# Antibody side chains at the surface of FliW

The target is the bacterial flagellar assembly factor FliW: MKGNEASGGRTIKTLQFGELTFEDKHIFHFENGLLGFEELHDFVLISEEETLPFKWLLSVEKPEIGFPMLSPWHIDLNYDPGENFNLKKLVIMSVITLEDEAGIMTANLKAPVVLDVENQKGEQVILPTDRYSPNHAITHKEKKEN

The starting antibody Fv, numbered sequentially along each chain: VH: QVQLQESGPGLVKPSETLSLTCTVSGFLYINIQLHWVRQAPGKGLEWLGVILLDGITFYNTPFTSRLTISVDTSKNQFSLKLSSVTAADTAVYYCARNDGGPRVHWGQGTLVTVSS VL: EIVLTQSPDFQSVTPKEKVTITCRASQSIGTSLHWYQQKPDQSPKLLIKHASTLQSGIPSRFSGSGSGTDFTLTINSLEAEDAATYYCQQVTGTSITFGQGTKLEIK

Folding the sequences together gives this model.
């Protein structure tokens, strides 16, 4: 249950985004952190117009640590995280790894990041299915920006 | 309850642009996909393309030069434009909504005839 | 491009008998294959997702199986209301294709 909301801006310095100012309502709490970063619990979700449709999950505790993410449905229209998720309420994102200068990327479709915007909570969940890869190669298809 | 309704002119002249609107009831959640599928009389289903709520589109390869799908989230409306139509584009046009899970909701479909 | 080929194109079937419809993909699609039912003058209806997952509200006489390139829809005891055209659909990445359809009629 969400305890309280404190108003006011916080400012952190980042390598990628410079100084960022955000409000407490933009902070997501990950009780168990992320895989490989279980000690980090507070993250802010960043959207920049020039990097859309990617979003960034940036650690408030260690601002040099951030995770580019993409909706799994931009990668696999058939993506199905299972019946345990209220998709009307939850935002599902796949962590992206930038593999090299050739622009090859992989997405962790096996362990999506699940964000509850209303309660400002997040969790990285390992899906119980064998259907998805933790390092799914992103293949290009024709796209049109609107 | 999710409901979808296709609308637009039932008759389009050859070489012109076919324009359709899909009006979707209910809240448009961030994981929504809106697909367009058509079916020529007596023929099978043909997927045309999809738009995600952030405006990103994917088109079936034969249609990439002629097809535009767009969204107006303030009106809960999705649009399809297919340019340079011929008689081969005569079909029932469906919109279908996927909220990012196993369930898909289909509209009733609207017949568009391409004729002089 | 992934092509789905259904077999048969048409089948006339006696009520209460078992019906099998096949769908063959031109390349491996894992289990990313869905089955739709379409009755005359109606919108398509999803029966089975991911090759074998029966959708809520669909009678248990319907089942699906297969992976890779070869998939099967089975109706174990055909009822009159099952007269329809059946389509397989693949969804791989951002590519979506339907099979040509299989029409079932009642003898």
């Amino acid at each position: 249950m969400k305890g309280n909301e404190a108003s006011g801006g916080r400012t952190i310095k980042t390598l990628q985004f410079g100084e960022l100012t955000f409000e407490d309502k933009h902070i997501f709490h990950f009780e168990n952190g992320l895989l490989g970063f279980e000690e980090l619990h507070d993250f802010v979700l960043i959207s920049e117009e020039e990097t859309l449709p990617f979003k960034w999950l940036l650690s408030v505790e260690k601002p040099e640590i951030g995770f580019p993410m993409l909706s799994p449905w931009h990668i696999d229209l058939n993506y199905d995280p299972g019946e345990n998720f209220n998709l009307k309420k939850l935002v599902i994102m796949s962590v992206i790894t930038l593999e090299d200068e050739a622009g090859i990327m992989t997405a962790n479709l096996k362990a999506p990041v699940v964000l509850d915007v209303e309660n400002q909570k997040g969790e990285q969940v390992i899906l119980p299915t064998d259907r998805y890869s933790p390092n799914h190669a992103i293949t290009h298809k024709e796209k049109k920006e609107n | 309850q999710v409901q979808l309704q296709e609308s637009g002119p039932g008759l389009v002249k050859p070489s012109e642009t076919l324009s359709l609107t899909c009006t979707v009831s209910g809240f448009l959640y961030i994981n929504i996909q809106l697909h367009w599928v058509r079916q020529a009389p007596g023929k099978g289903l043909e997927w045309l393309g999809v738009i995600l709520l952030d405006g990103i589109t994917f088109y079936n390869t034969p249609f990439t030069s002629r097809l535009t799908i767009s969204v107006d989230t303030s009106k809960n409306q999705f649009s399809l434009k297919l340019s340079s139509v011929t008689a081969a584009d005569t079909a029932v046009y469906y919109c279908a909504r996927n909220d990012g899970g196993p369930r898909v909701h289909w509209g009733q479909g609207t017949l568009v005839t391409v004729s002089s | 491009e992934i092509v789905l080929t259904q077999s048969p194109d048409f089948q006339s079937v006696t009520p209460k008998e078992k019906v099998t419809i096949t769908c063959r993909a031109s390349q491996s699609i894992g289990t990313s294959l869905h089955w739709y039912q379409q009755k005359p003058d109606q919108s398509p209806k999803l029966l089975i997702k991911h090759a074998s997952t029966l959708q809520s509200g669909i009678p248990s006489r319907f089942s699906g199986s297969g992976s890779g390139t070869d998939f099967t829809l089975t109706i174990n005891s055909l009822e009159a209301e099952d007269a329809a055209t059946y389509y397989c659909q693949q969804v791989t990445g951002t590519s979506i294709t339907f099979g040509q359809g299989t029409k079932l009629e009642i003898k």

All structures and outcomes here are computed predictions, not laboratory measurements.

## The light-chain loops and CDR-H3

Trial 1 combines light-chain S32T and T94Q, and predicted binding is about the same. Position 32, in CDR-L1, only grazes target N78 with either side chain. In CDR-L3, the glutamine trades threonine's packing against target L77 and K141 for a hydrogen bond to the backbone of target H74. The starting design remains the incumbent, the best design so far.

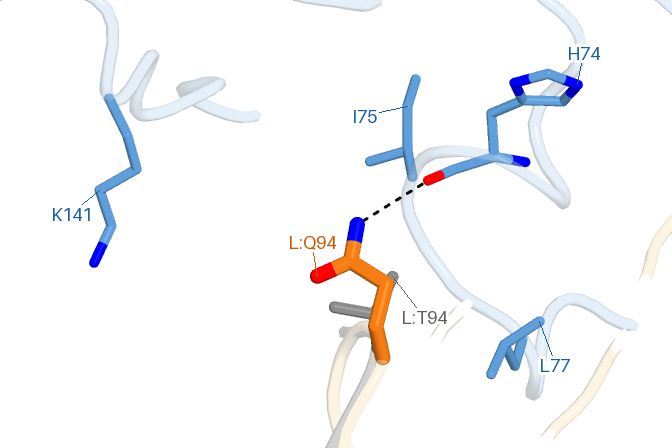
Light-chain T94Q beside target H74, I75, L77 and K141, with the old side chain gray, the new one orange and the target's residues blue. Throughout, dashed lines are the polar contacts of just the one model drawn; the description keeps to bonds found in a majority of the models.

Trial 2, heavy-chain G101Q, gives a better predicted binder and becomes the incumbent. This CDR-H3 glycine hardly reaches target L87, whereas glutamine packs against it and hydrogen-bonds to the backbone of target G82 and F85. Elsewhere, light-chain K49 gains salt bridges to target D80 and E83, and heavy-chain I30 meets target V91. A long side chain with an amide tip seems well suited to this loop's exposed backbone.

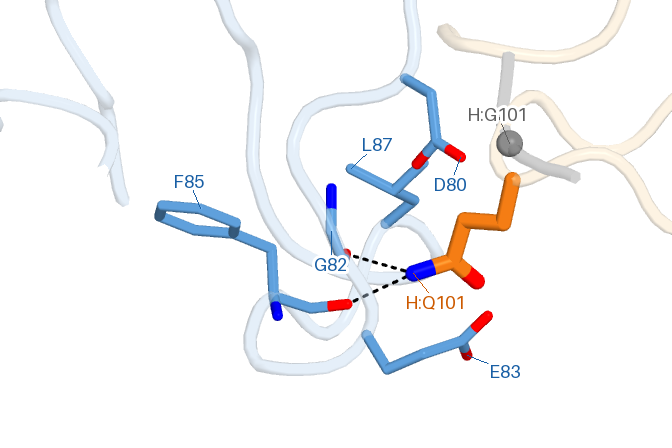
Heavy-chain G101Q with target D80, G82, E83, F85 and L87.

## Around target W73, N78 and L87

In trial 3, heavy-chain N31F with light-chain T94V makes a poorer predicted binder. In CDR-H1, phenylalanine keeps contact with target W73 and reaches V91 and I92, but cannot make asparagine's hydrogen bonds to the backbone of target L87 and L90. The light-chain valine rests on target L77 just as threonine does. The lost bonds are a plausible cause, though neither mutation is tested alone.

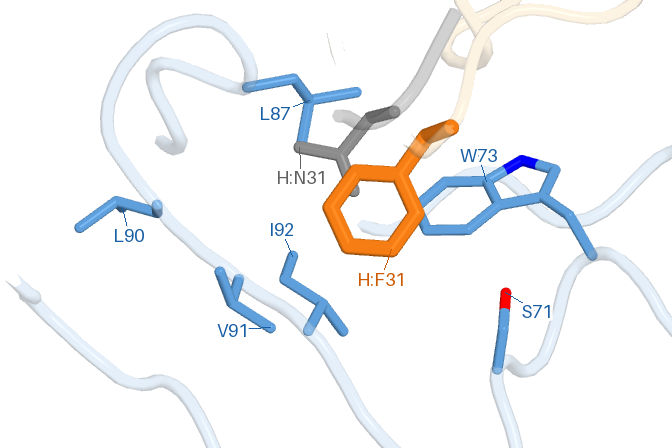
Heavy-chain N31F among target W73, L87, L90, V91 and I92.

Trial 4 tests light-chain S32A, which leaves predicted binding essentially unchanged. Alanine, like serine, only brushes target N78, so the hydroxyl appears dispensable. The incumbent stays.

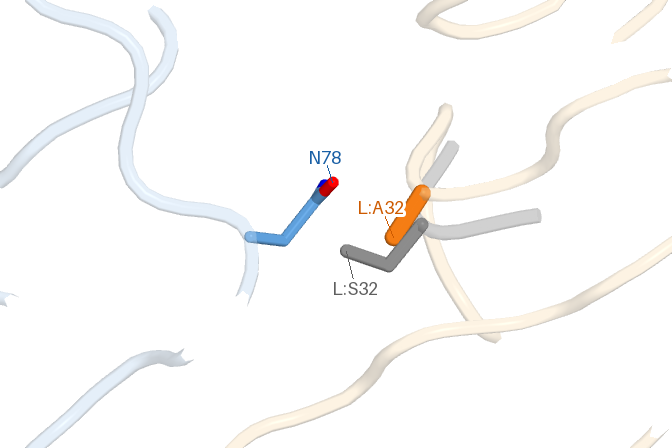
Light-chain S32A next to target N78.

Trial 5 pairs heavy-chain Q101K with light-chain V91W, and the result is a far poorer predicted binder. Lysine retains contact with target L87 and the backbone of F85, while its other hydrogen bond moves from target G82 to the backbone of E83. Tryptophan lies against target L77 and N78, as valine does. Such similar contacts do not explain so large a drop; the added charge or the ring's bulk could be responsible.

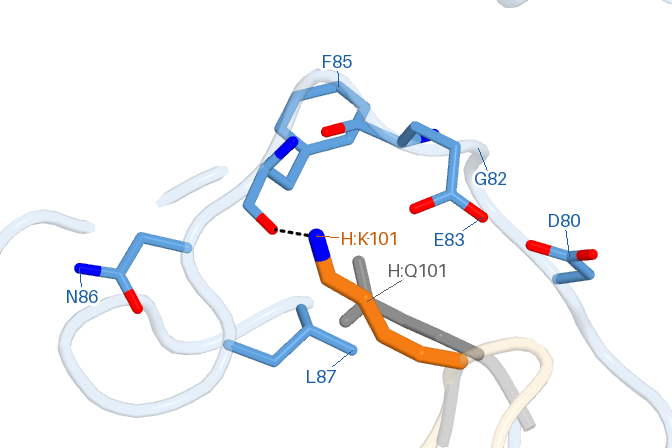
Heavy-chain Q101K with target G82, E83, F85 and L87.

Heavy-chain Y29H and light-chain S32A, in trial 6, yield a better predicted binder, and both enter the incumbent. Histidine preserves tyrosine's packing against target L87 and K88, and its polar ring adds a hydrogen bond to the L87 backbone. Heavy-chain R103 also gains a salt bridge to target E83. The alanine still only skims target N78 and is neutral alone in trial 4, so the histidine probably accounts for the gain.

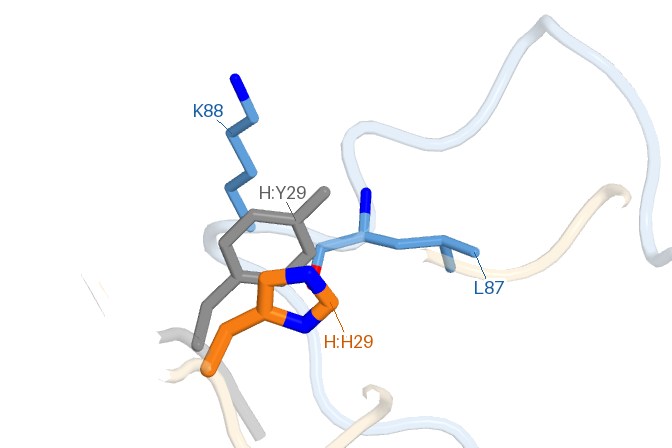
Heavy-chain Y29H beside target L87 and K88.

Trial 7 introduces heavy-chain H29F and I30D, giving a comparable predicted binder that is not carried forward. Phenylalanine covers target L87 and K88 without the backbone hydrogen bond, and position 30 makes only marginal contact with target V91 before and after. That bond alone may therefore not explain histidine's advantage over tyrosine.

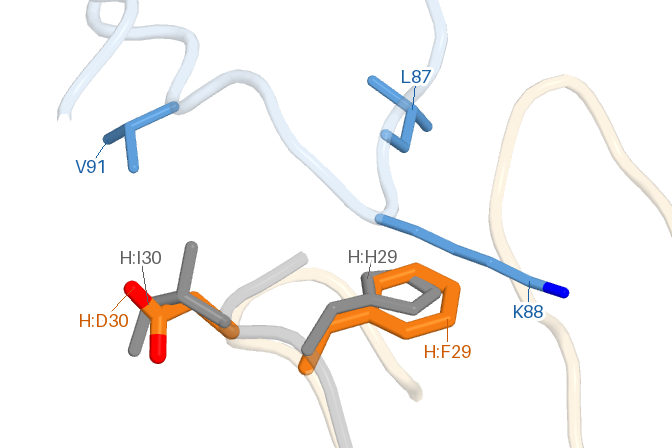
Heavy-chain H29F and I30D with target L87, K88 and V91.

## CDR-H2 and target H74

With heavy-chain L52Y and D54P, the design in trial 8 is a far poorer predicted binder. In the incumbent, the leucine packs against target H74 and the aspartate hydrogen-bonds to it. Tyrosine lies against target W73 instead, and proline has no lasting target contact. A new backbone hydrogen bond from heavy-chain G100 to target W73 does not compensate. Proline's restricted backbone may also strain the loop.

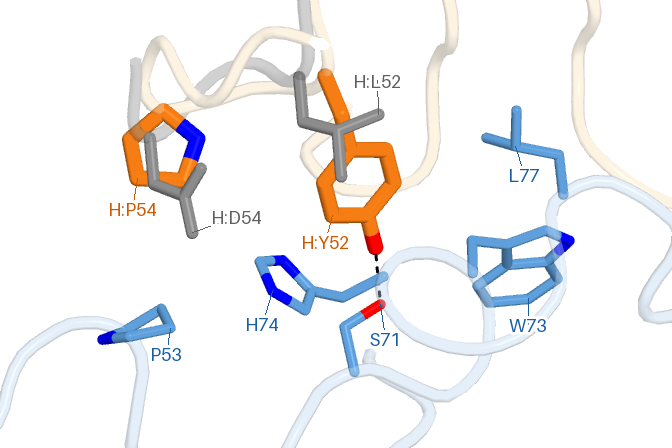
Heavy-chain L52Y and D54P near target W73, H74 and L77.

Trial 9 tries heavy-chain L52M and D54S, producing a poorer predicted binder. Methionine also shifts to target W73, and serine finds no stable partner on the target. Two chemically different pairs thus give up the same contacts with target H74, suggesting that holding this histidine matters.

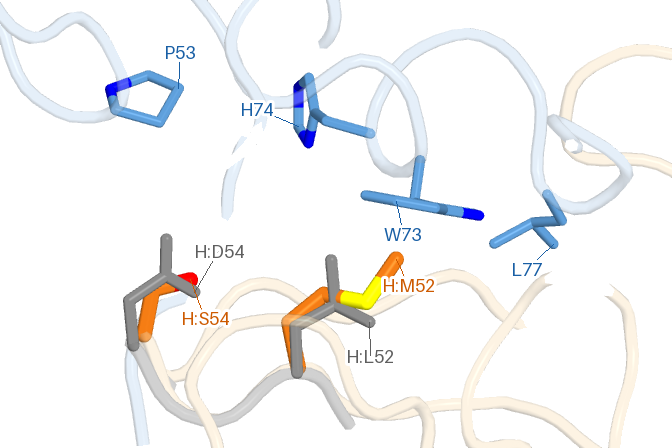
Heavy-chain L52M and D54S near target W73, H74 and L77.

In trial 10, heavy-chain L52F alone is predicted to bind about as well as the incumbent, which stays. Phenylalanine keeps target H74 while reaching W73 and L77, although heavy-chain Q33 loses its packing against target L77. A ring is evidently tolerated here with heavy-chain D54 in place, but its extra contacts bring no clear benefit.

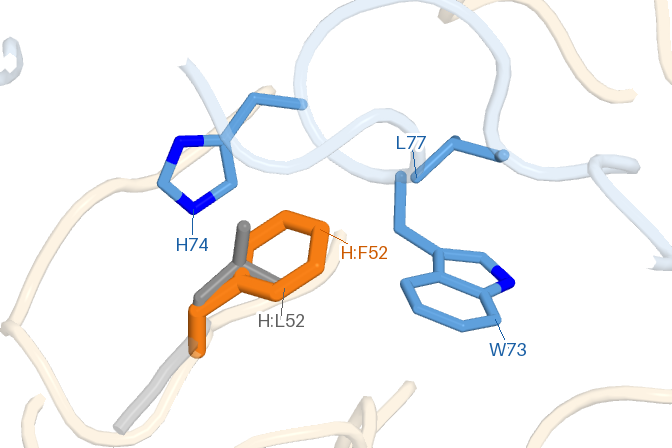
Heavy-chain L52F with target W73, H74 and L77.

## CDR-H1 and the CDR3 loops

Trial 11 combines heavy-chain N31H and P102G, and this better predicted binder becomes the incumbent. Asparagine contacts target W73 and bonds to the backbone of L87 and L90. Histidine packs against target W73, L87, V91 and I92 and bonds to the I92 backbone instead. Glycine just reaches target D80, where proline has no steady contact.

Nearby, heavy-chain F27 gains packing against target K88, heavy-chain F58 takes over from Q33 in packing against target L77, and the heavy-chain G100 backbone bonds to target W73. Unlike the phenylalanine of trial 3, histidine offers both a ring and hydrogen bonding, which may suit this site. The glycine's flexibility could also contribute, and the two effects cannot be separated.

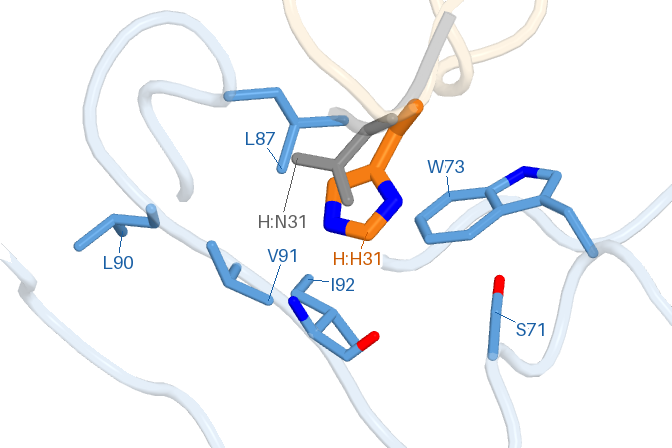
Heavy-chain N31H among target W73, L87, L90, V91 and I92.

Heavy-chain H29Q and light-chain T92V make the design in trial 12 a poorer predicted binder. Glutamine still packs against target L87 but loses both the bond to its backbone and the contact with target K88. Valine gives up threonine's faint contact with target D76. The heavy-chain G100 bond to target W73 and heavy-chain Q101 packing against target P81 also disappear. Every ring tried at position 29 reaches target K88, so losing the ring may be part of the cost.

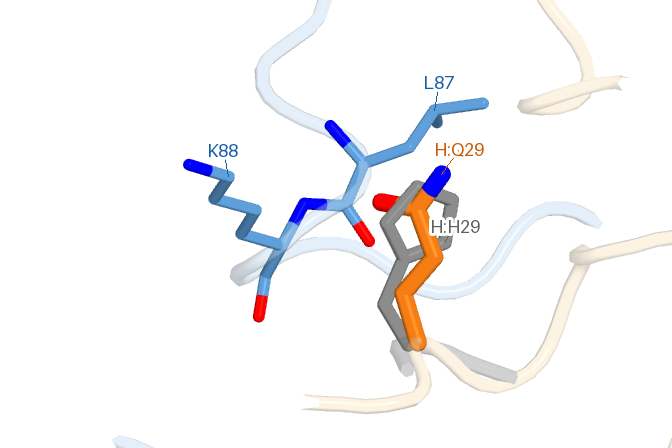
Heavy-chain H29Q beside target L87 and K88.

Trial 13, heavy-chain R103K with light-chain V91I, leaves predicted binding about level and the incumbent in place. Isoleucine preserves valine's packing against target L77 and N78. Lysine loses arginine's salt bridge to target E83, light-chain K49 loses its own bridge to that residue, and heavy-chain H29 no longer bonds to target L87. These polar contacts may add little, perhaps because water competes for them, unless the isoleucine offsets their loss.

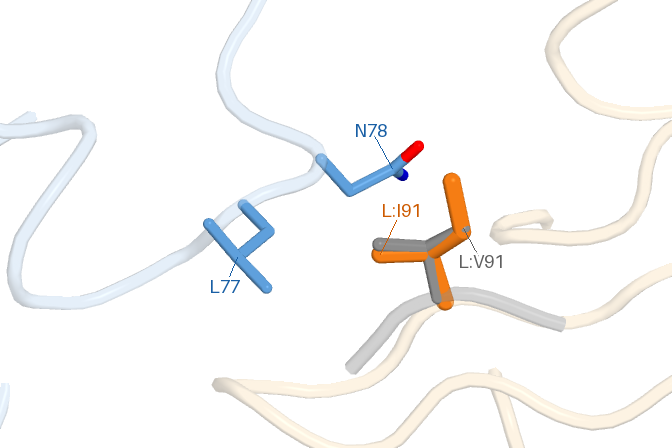
Light-chain V91I with target L77 and N78.

In trial 14, heavy-chain G100L and light-chain I96W give a poorer predicted binder. Leucine replaces glycine's backbone bond to target W73 with packing against W73 and L87. Tryptophan loses isoleucine's contact with target L77 and settles on no other target residue. Heavy-chain F27, Q101 and R103 lose contacts with target K88, P81 and E83, respectively, while heavy-chain Q33 and light-chain T94 gain packing against target L77 and I75. Such scattered changes suggest that added bulk at one or both sites shifts the fit.

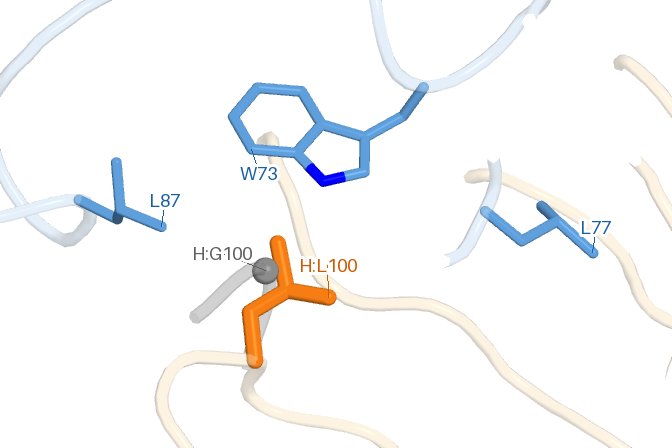
Heavy-chain G100L with target W73, L77 and L87.

## Beside target V91, K88 and L77

Trial 15 makes heavy-chain I30T, with no appreciable change in predicted binding. Isoleucine packs against target V91, whereas the smaller, more polar threonine scarcely reaches it. This hydrophobic contact appears to contribute little, and the incumbent is retained.

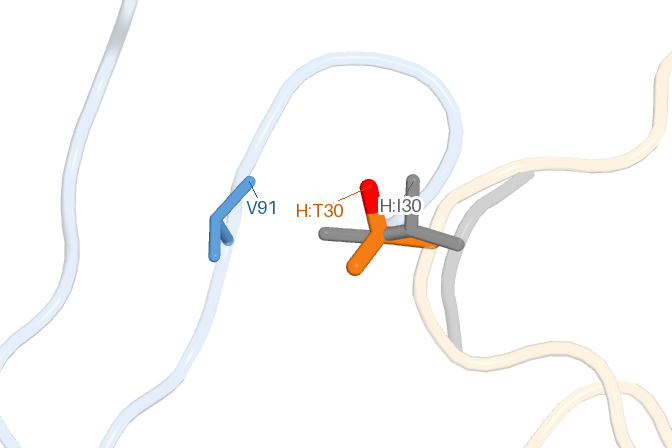
Heavy-chain I30T next to target V91.

Trial 16 pairs heavy-chain F27E with light-chain T94N, giving a similar predicted binder that does not displace the incumbent. Glutamate only grazes target K88, where phenylalanine packs, and forms no salt bridge despite its opposite charge. Light-chain position 94 exchanges glancing contacts with target H74, I75 and L77 for equally faint ones with L77 and K141. Heavy-chain H31 gains a bond to the backbone of target L90, which may offset the lost packing.

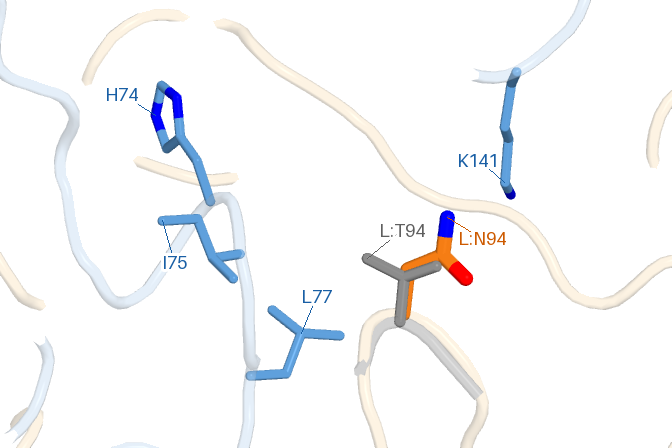
Light-chain T94N with target H74, I75, L77 and K141.

## The whole interface

The best design is the incumbent from trial 11, a far better predicted binder than the start. It carries heavy-chain Y29H, N31H, G101Q and P102G, together with light-chain S32A.

Its sequence: VH: QVQLQESGPGLVKPSETLSLTCTVSGFLHIHIQLHWVRQAPGKGLEWLGVILLDGITFYNTPFTSRLTISVDTSKNQFSLKLSSVTAADTAVYYCARNDGQGRVHWGQGTLVTVSS VL: EIVLTQSPDFQSVTPKEKVTITCRASQSIGTALHWYQQKPDQSPKLLIKHASTLQSGIPSRFSGSGSGTDFTLTINSLEAEDAATYYCQQVTGTSITFGQGTKLEIK

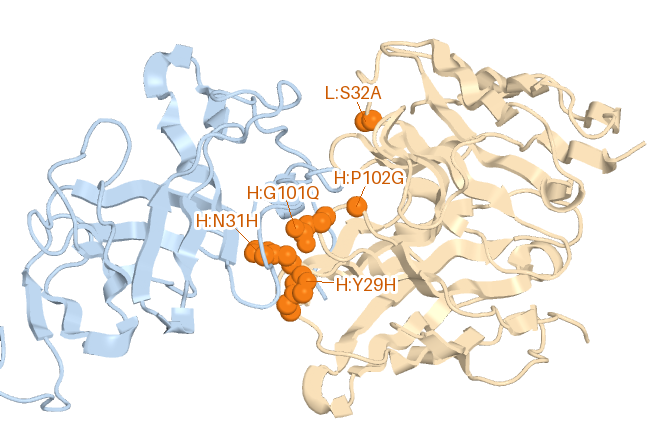
The final complex, with FliW pale blue, the antibody pale orange and the side chains that differ from the start shown as orange spheres.

Against FliW, the predictions favor side chains that both pack and hydrogen-bond to the backbone between target G82 and I92. Glutamine at heavy-chain 101 is the clearest case. Histidine suits heavy-chain 29, where phenylalanine also seems acceptable, and histidine at heavy-chain 31 is favored in company with glycine at 102.

At target H74, the favored arrangement is leucine or phenylalanine at heavy-chain 52 with a hydrogen-bonding aspartate at 54. Target L77 sits among hydrophobic heavy-chain V50 and F58 and light-chain V91 and I96, with its backbone held by heavy-chain Q33 and light-chain G93. Light-chain H34, K49 and H50 supply polar partners for target N78 and D80. Heavy-chain 27, 30 and 103 and light-chain 32 and 94 appear more permissive.

The predictions disfavor loosening the hold on target H74, removing the ring at heavy-chain 29, and placing phenylalanine at heavy-chain 31, leucine at 100 or lysine at 101. They likewise disfavor tryptophan in place of the branched aliphatic residues at light-chain 91 and 96. Each of these cautions comes from paired mutations, so it applies most firmly to the combinations tried.